# Designing an antibody Fv against TusB

The target is the archaeal sulfurtransferase complex subunit TusB: MKTILFLNKLDPQAISLAEALREKGEEVDAVLIQDAVYLALRGGRYSADVERAVENGVRFYLLENDVEKRGIRHKLTADPELVDYDALVELLLREDRRVLNL

The starting Fv, with heavy and light chains each numbered sequentially: VH: QVQLVQSGGEVKKPGASVKVSCKASGYTGDVQLFSWVRQAPGQGLEWMGWIFPILGTTKYAQKVQGRVSMTIDTHTSTANMELRSLRSDDTAVYYCAKHTFGDNPDGGAHEMGVWGQGTTVTVSS VL: DVVMTQSPLSLPVTLGQPASISCRSSQSDLDDDDNDNLSWFQQRPGQSPRRLIYKVSNRASGVPDRFSGSGSGTDFTLKISRVEAEDVGVYYCMQRIQTESTFGGGTKVEIK

The two are predicted to dock like this:
Amino acid sequence: MKTILFLNKLDPQAISLAEALREKGEEVDAVLIQDAVYLALRGGRYSADVERAVENGVRFYLLENDVEKRGIRHKLTADPELVDYDALVELLLREDRRVLNL
Amino acid sequence: QVQLVQSGGEVKKPGASVKVSCKASGYTGDVQLFSWVRQAPGQGLEWMGWIFPILGTTKYAQKVQGRVSMTIDTHTSTANMELRSLRSDDTAVYYCAKHTFGDNPDGGAHEMGVWGQGTTVTVSS
Amino acid sequence: DVVMTQSPLSLPVTLGQPASISCRSSQSDLDDDDNDNLSWFQQRPGQSPRRLIYKVSNRASGVPDRFSGSGSGTDFTLKISRVEAEDVGVYYCMQRIQTESTFGGGTKVEIK
């Protein structure tokens, strides 16, 4: 199973869900937009959780516009992939996976 | 299952505008992407563009760029397509289609997995 | 601009016999899965289009296994192993590149 976790708010419980899905052998992509991009803030409250999730195979994609608007481009942990609008839409349109909005 | 129901057919004169609506019912989730496709009489399908409401973004086919606006009312789950400065070669059946994101019982994300019934727009002098 | 060329434009077939429809794209688009974002749609007379095949070779839910897709790069094929009366209609390929979709011109399948 391939799963995209789509987050548009700061909800750290999504990281726990992502890791639980990885433990079941799923491929997991976490797509962060709006305030959810703060989950990946280096030295932030949840940075250790994000780093652990990446070590467990969760891939993080952040909307570049939201990162730039918040001034955190150079303050991100775990080297997430930054995507523009078109790349994000292409990611969501990849077939054979489900999208869960948290 | 998601169903898409479109507004009724319209007859317009050249230079006018038309707005076609497309209401989604059933389970739709918060992540939605709607596409518009038209088909001139006796002709093939032509993609017009999409709207992705949660990001507030659209993409339009170059052929209609500048004349088309796509919007959505998320309260009513209704997508709207407005085509301005109508010409006779805009006569077509206009379809809305919704992308499925694997949140339905059938699984899998499918581009244009659900289609509306179509709306006939006739542009004549 | 992407151009999708289908052949034949009209395909009369005998019931129970195979049918084959070709689609050629002016551009190649391969994603991380080594599959193109190419889909096939069926439009029965008087009906809205319905998706048959996605990512070249995967059948959509509820599509009979007599439909199969193949191809890569710029050349793609839809096959119907044994044509049934309900298969009458127009078939379109569609390719998506950088979120823009382009349909082929269509192939009309009819019973002779």

All structures and effects here come from prediction and may not reflect real binding.

## Variant 1

How does heavy V31→D + light Y54→N change binding to the target?

Result: It erodes predicted binding. In CDR-H1, heavy V31 rests against target F6 and N101; aspartate hydrogen-bonds to N101 but leaves the F6 ring. Light framework N54 adds a hydrogen bond to target E95, while light R51 loses its salt bridge to that residue. The new bonds apparently fail to repay these losses.

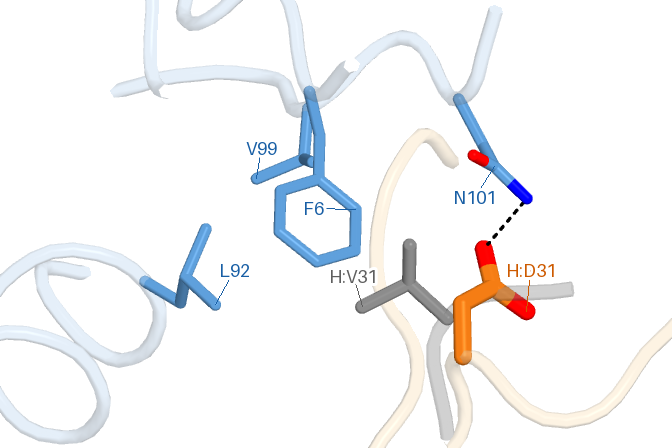
Heavy V31→D near target F6 and N101, with the old side chain gray, the new one orange and target residues blue. Dashes in these pictures mark polar contacts in a single prediction; the text counts only contacts that most of the models share.

## Variant 2

Could heavy F101→L + light T99→V cost the binder some of its grip?

Result: Yes, the modelled grip loosens. Heavy F101, in CDR-H3, lies against target L92 and V99, which the smaller leucine only grazes. In CDR-L3, light V99 keeps threonine's contacts with target D86, V89 and E90, so the missing ring is the likelier cause.

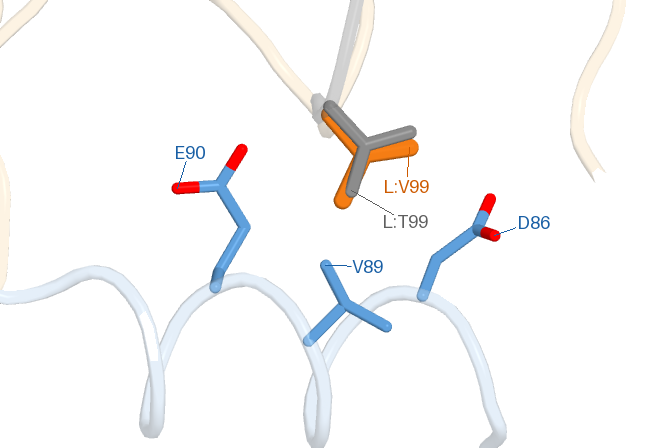
Light T99→V beside target D86, V89 and E90.

## Variant 3

Could you tell me whether heavy H99→W + heavy D103→N + light I97→F loses or gains affinity?

Result: It loses a great deal of predicted affinity. Originally, heavy H99 sits against target L93, while heavy D103 and light I97 brush target V99 and E90, respectively. The variant cannot be placed reliably on the target. Larger rings may crowd the CDR3 loops, but there are no dependable contacts to confirm this.

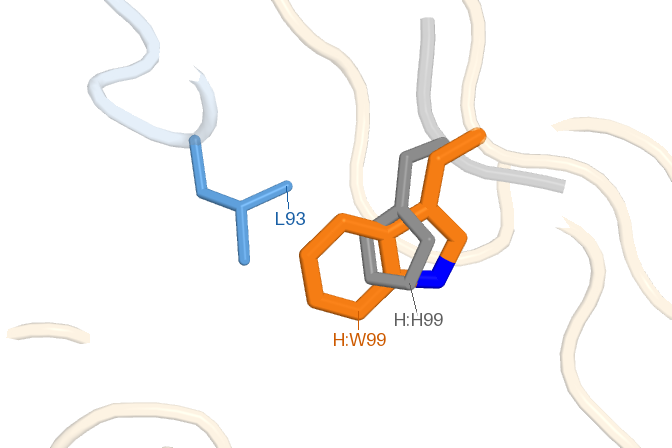
Heavy H99→W near target L93.

## Variant 4

What does heavy F101→V + light R96→N do to binding?

Result: It sharply erodes predicted binding. The mutations remove both the ring lying on target L92 and V99 and the CDR-L3 arginine that touches target L93 and forms a salt bridge with E90. No trustworthy complex emerges, and either loss could be responsible.

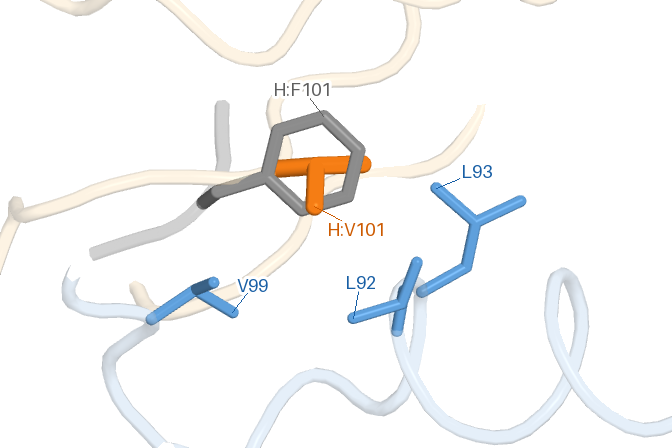
Heavy F101→V near target L92, L93 and V99.

## Variant 5

Might heavy L55→T + light Q98→G weaken the binder's hold?

Result: No, the modelled hold tightens, making this the best design so far. In CDR-H2, leucine reaches target I33, Y85 and L88, whereas threonine meets only Y85. Light position 98 skims target E90 before and after.

Elsewhere, heavy L33 settles onto target V89, and light R96 trades its E90 contacts, salt bridge included, for a hydrogen bond to the target L93 backbone. Light T99 loses touch with target D86. The smaller residues may let the Fv sit better on the target helix, though neither is tested alone.

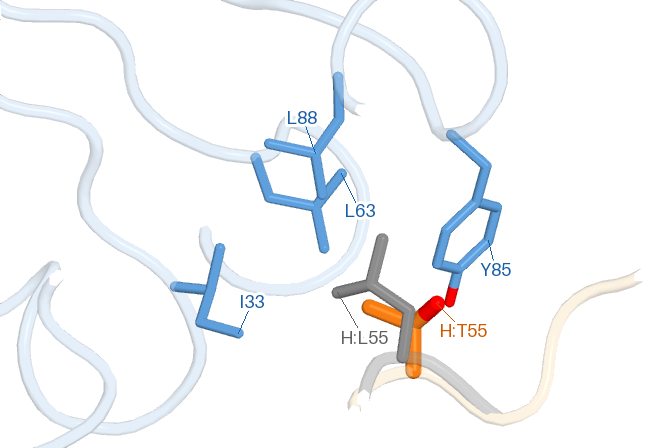
Heavy L55→T near target I33, Y85 and L88.

## Variant 6

Does heavy V31→L + light S101→F lose or gain affinity against the best design so far?

Result: It gains predicted affinity, and both mutations are carried forward. Heavy L31 keeps valine's contacts with target F6 and N101, and its longer hydrophobic side chain may fill the space better. In CDR-L3, light F101 just reaches target L93, where serine had no lasting contact. Light T99 also returns to target D86, now with a hydrogen bond.

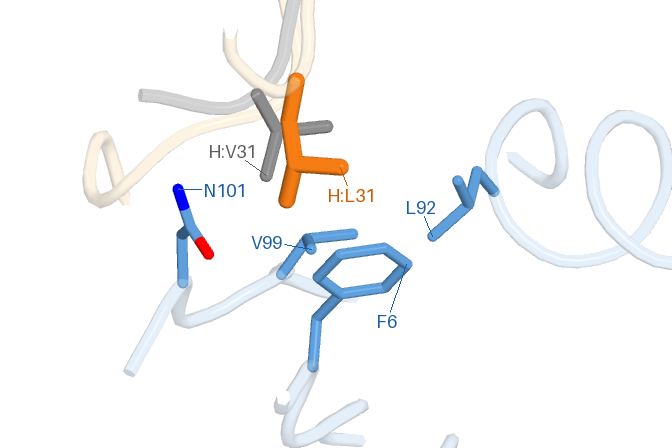
Heavy V31→L near target F6, L92, V99 and N101.

## Variant 7

How does heavy T57→S + heavy D103→Y + heavy A109→Y affect binding?

Result: It boosts predicted binding and becomes the best design so far. In CDR-H2, heavy S57 keeps threonine's contact with target Y85. The main changes are in CDR-H3. Heavy D103 only brushed target V99 and L100, but Y103 lies along target R97 and R98 and pairs its backbone with that of R97.

Heavy Y109, replacing an alanine with no persistent contact, rests on target E95 and D96 and hydrogen-bonds to the D96 backbone. Light Y54 leaves target E95. Tyrosine rings suit the long side chains of this charged stretch, which may explain the gain.

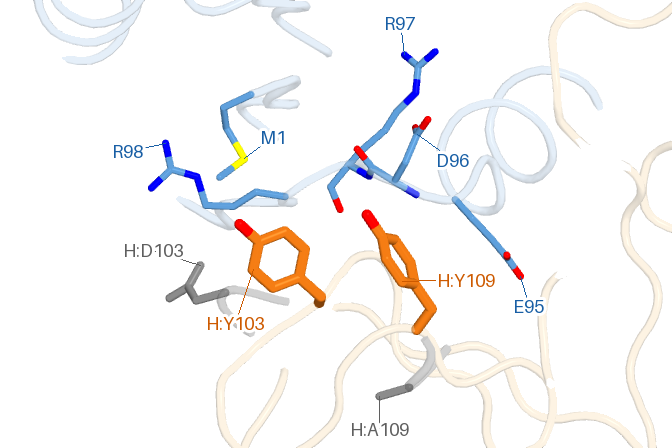
Heavy D103→Y and A109→Y by target E95, D96, R97 and R98, with the old binder laid onto the new pose.

## Variant 8

Could heavy I54→V + heavy F101→Y cost the binder some grip?

Result: Yes, the modelled grip loosens, so the variant 7 design stays. In CDR-H2, valine keeps target F6 but loses isoleucine's reach to I33. Heavy Y101 retains target L92 and L93 and adds V99, and light K55 gains a salt bridge to target D96. The lost I33 contact, or a hydroxyl placed among hydrophobic residues, may outweigh those additions.

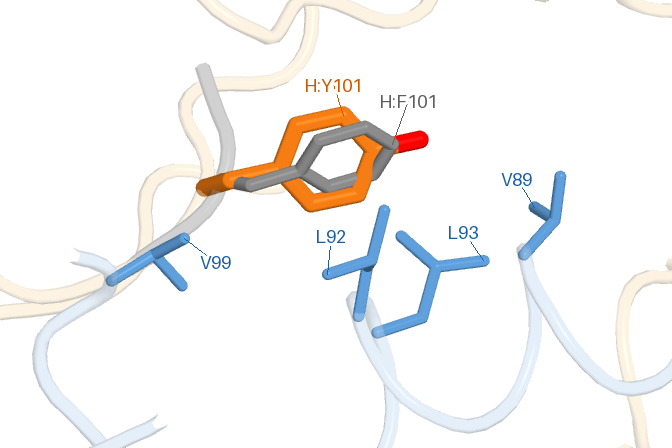
Heavy F101→Y among target V89, L92, L93 and V99.

## Variant 9

Please tell me whether heavy Y109→E + light D34→G loses or gains affinity.

Result: Neither gain nor loss is predicted, and the mutations are not kept. Glutamate gives up tyrosine's contacts with target E95 and D96, while glycine in CDR-L1 drops a faint contact with target R94. This suggests that heavy Y109 is dispensable despite its close fit.

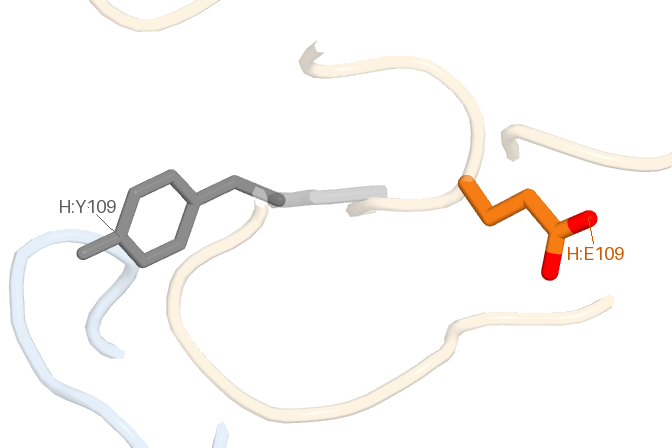
Heavy Y109→E, with the old binder laid onto the new pose and no target residue close enough to draw.

## Variant 10

How does heavy H99→T + heavy Y109→N change binding?

Result: It leaves predicted binding about as it is, and the variant 7 design stays. Heavy T99, like histidine, only skims target L93. Heavy N109 swaps tyrosine's contacts for hydrogen bonds to the backbone of target L92, L93 and R94, and to E95. Heavy F101 picks up target V99 and heavy E111 meets target L93, but heavy Y103 loses its backbone bond to target R97. The changes seem to cancel.

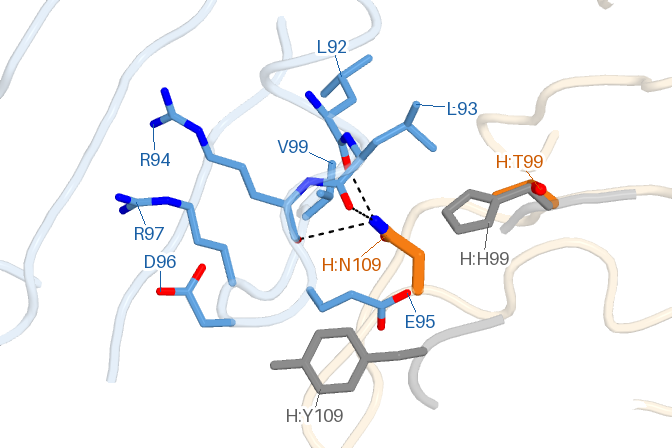
Heavy Y109→N and H99→T near target L92, L93, R94, E95 and R97.

## Variant 11

Might heavy F101→H + heavy Y109→K loosen the binder's grip?

Result: Yes, the modelled grip loosens greatly. The more polar histidine keeps target L92 but loses L93. Lysine leaves target D96, still touches E95 and hydrogen-bonds to the R94 and R97 backbone. Heavy F52 also loses target L88, and heavy Y103 its backbone bond to target R97. Since position 109 tolerated other replacements, histidine is the stronger suspect, although lysine may contribute.

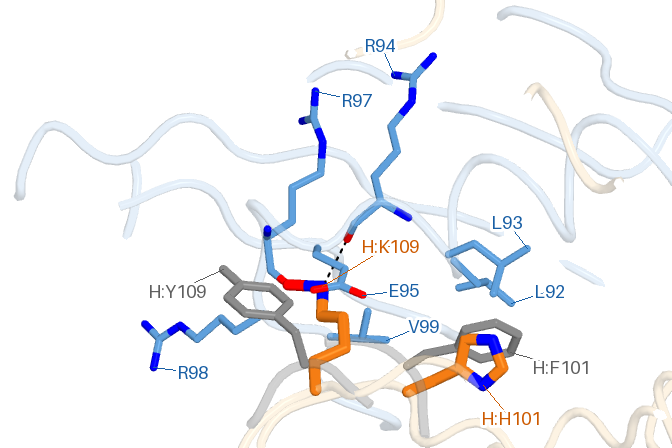
Heavy Y109→K and F101→H near target L92, L93, R94, E95 and R97.

## Variant 12

Would heavy G29→S + heavy D30→N + heavy N104→G lose or gain affinity?

Result: Predicted affinity is about the same, and the mutations are set aside. None of the original residues holds a lasting contact with the target. Afterwards only heavy N30, in CDR-H1, does, touching and hydrogen-bonding to target N101. A bond at the rim may be worth little because water competes for it.

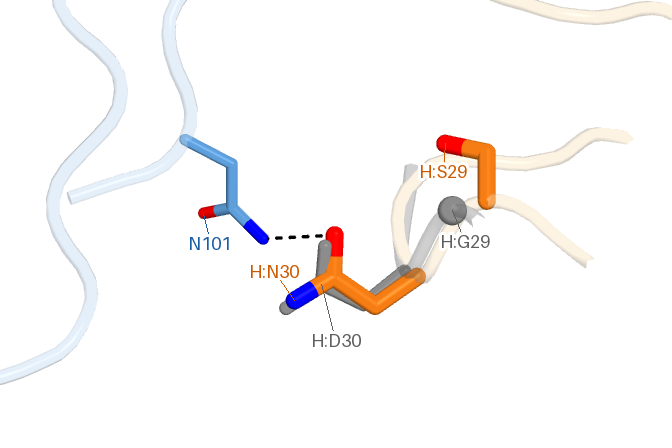
Heavy D30→N and G29→S near target N101.

## Variant 13

What is the effect of heavy G102→D + heavy E111→P + light N37→Y on binding?

Result: It erodes predicted binding. Heavy position 102 shifts from grazing target L92, R97 and V99 to grazing R98 and V99. Proline removes a negative charge near target E95, and light Y37, in CDR-L1, makes new contacts with target R94 and E95.

Heavy Y103 gains target L100 and heavy Y109 gains target L93, but the backbone bond to target R97 goes. Heavy F52 and I54 also lose target L88 and I33, respectively. Replacing glycine and inserting proline may reshape CDR-H3 enough to unsettle the hydrophobic contacts.

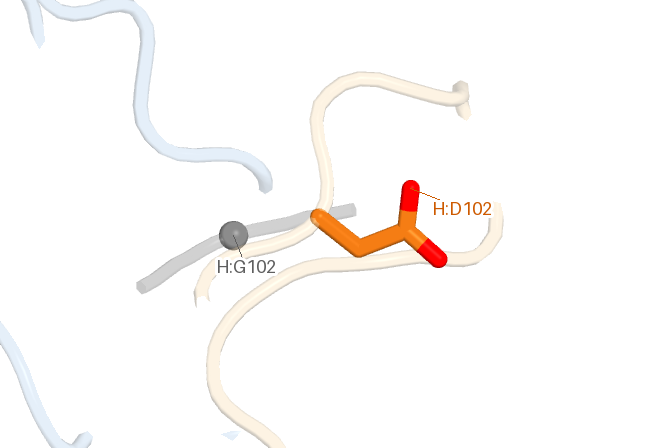
Heavy G102→D, with the old binder laid onto the new pose and no target residue near enough to show.

## Variant 14

Could heavy F52→I + heavy F101→M cost the binder some of its hold?

Result: Yes, the modelled hold weakens drastically. Heavy F52, in CDR-H2, covers target L88, V89 and L92, and heavy F101 covers target L92 and L93. With both replaced, the Fv finds no reliable position. Both replacements are hydrophobic, so the helix seems to need the size and shape of at least one of these rings.

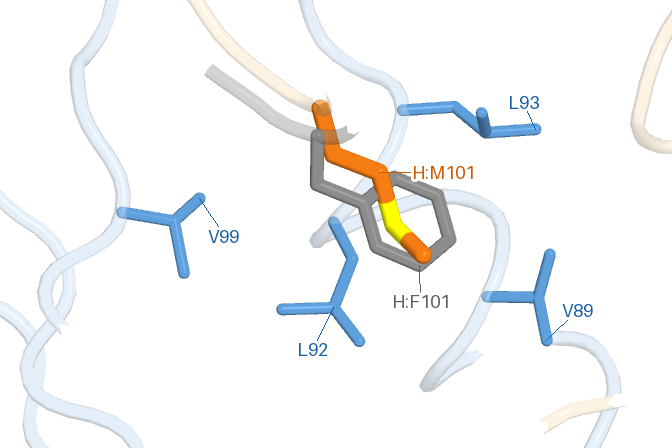
Heavy F101→M near target V89, L92, L93 and V99.

## Variant 15

Could you say whether heavy L33→F + heavy Y103→I + light D34→W loses or gains affinity?

Result: It loses predicted affinity. In CDR-H1, heavy F33 keeps target L93 but gives up V89, which heavy F101 now touches. Heavy I103 preserves the backbone bond to target R97 but exchanges R98 for D96. Light W34 loses aspartate's faint contact with target R94. Heavy E111 no longer sits close to target E95, yet that relief apparently cannot offset the altered packing.

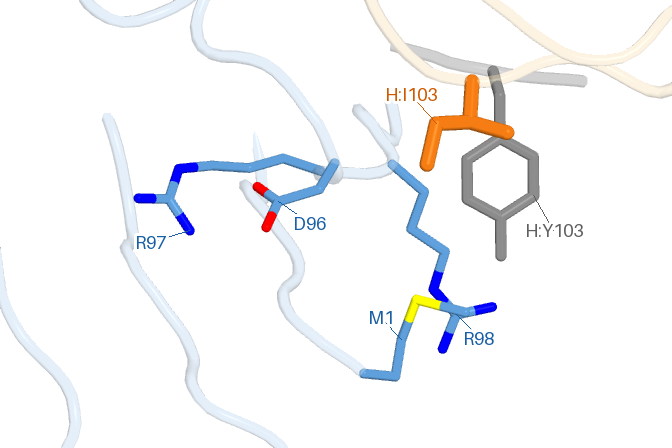
Heavy Y103→I beside target D96, R97 and R98.

## The best design

The best design overall is variant 7, predicted to bind far better than the start, with a confidently modelled interface. It carries heavy V31→L + L55→T + T57→S + D103→Y + A109→Y and light Q98→G + S101→F.

Its sequence: VH: QVQLVQSGGEVKKPGASVKVSCKASGYTGDLQLFSWVRQAPGQGLEWMGWIFPITGSTKYAQKVQGRVSMTIDTHTSTANMELRSLRSDDTAVYYCAKHTFGYNPDGGYHEMGVWGQGTTVTVSS VL: DVVMTQSPLSLPVTLGQPASISCRSSQSDLDDDDNDNLSWFQQRPGQSPRRLIYKVSNRASGVPDRFSGSGSGTDFTLKISRVEAEDVGVYYCMQRIGTEFTFGGGTKVEIK

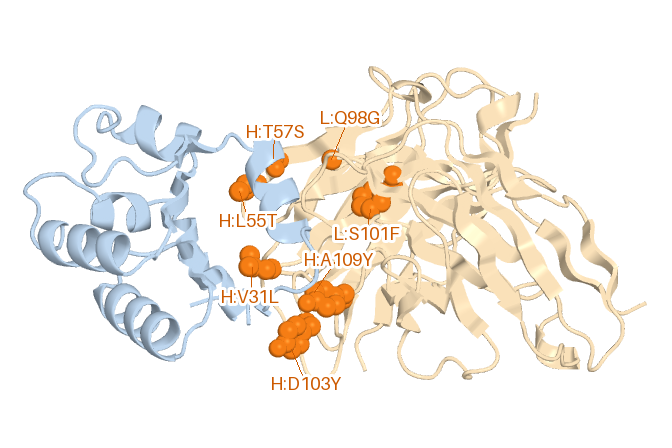
The final complex, with the target pale blue, the binder pale orange and side chains that differ from the start as orange spheres.

## What this target wants

The predictions favor hydrophobic cover for target L88, V89, L92 and L93 on the helix, supplied by heavy L33, W50, F52 and F101. Every variant that replaced heavy F101 fared worse, though each carried another mutation. Nearby, they favor aliphatic heavy L31 and I54 against target F6, and small heavy T55 and S57 against target Y85.

Polar contacts flank this patch. Heavy K59 and light T99 engage target D86, light R96 bonds to the target L93 backbone, and light D32 pairs with target R94. Heavy Y103 lies along target R97 and R98, while heavy position 109 appears more forgiving.

The predictions argue against giving up the phenylalanines at heavy 52 and 101 or trading hydrophobic contacts for extra polar bonds. They also suggest caution with bulkier or backbone-constraining residues in CDR-H3 at heavy 99, 102 and 111, although those mutations were tested only in combination.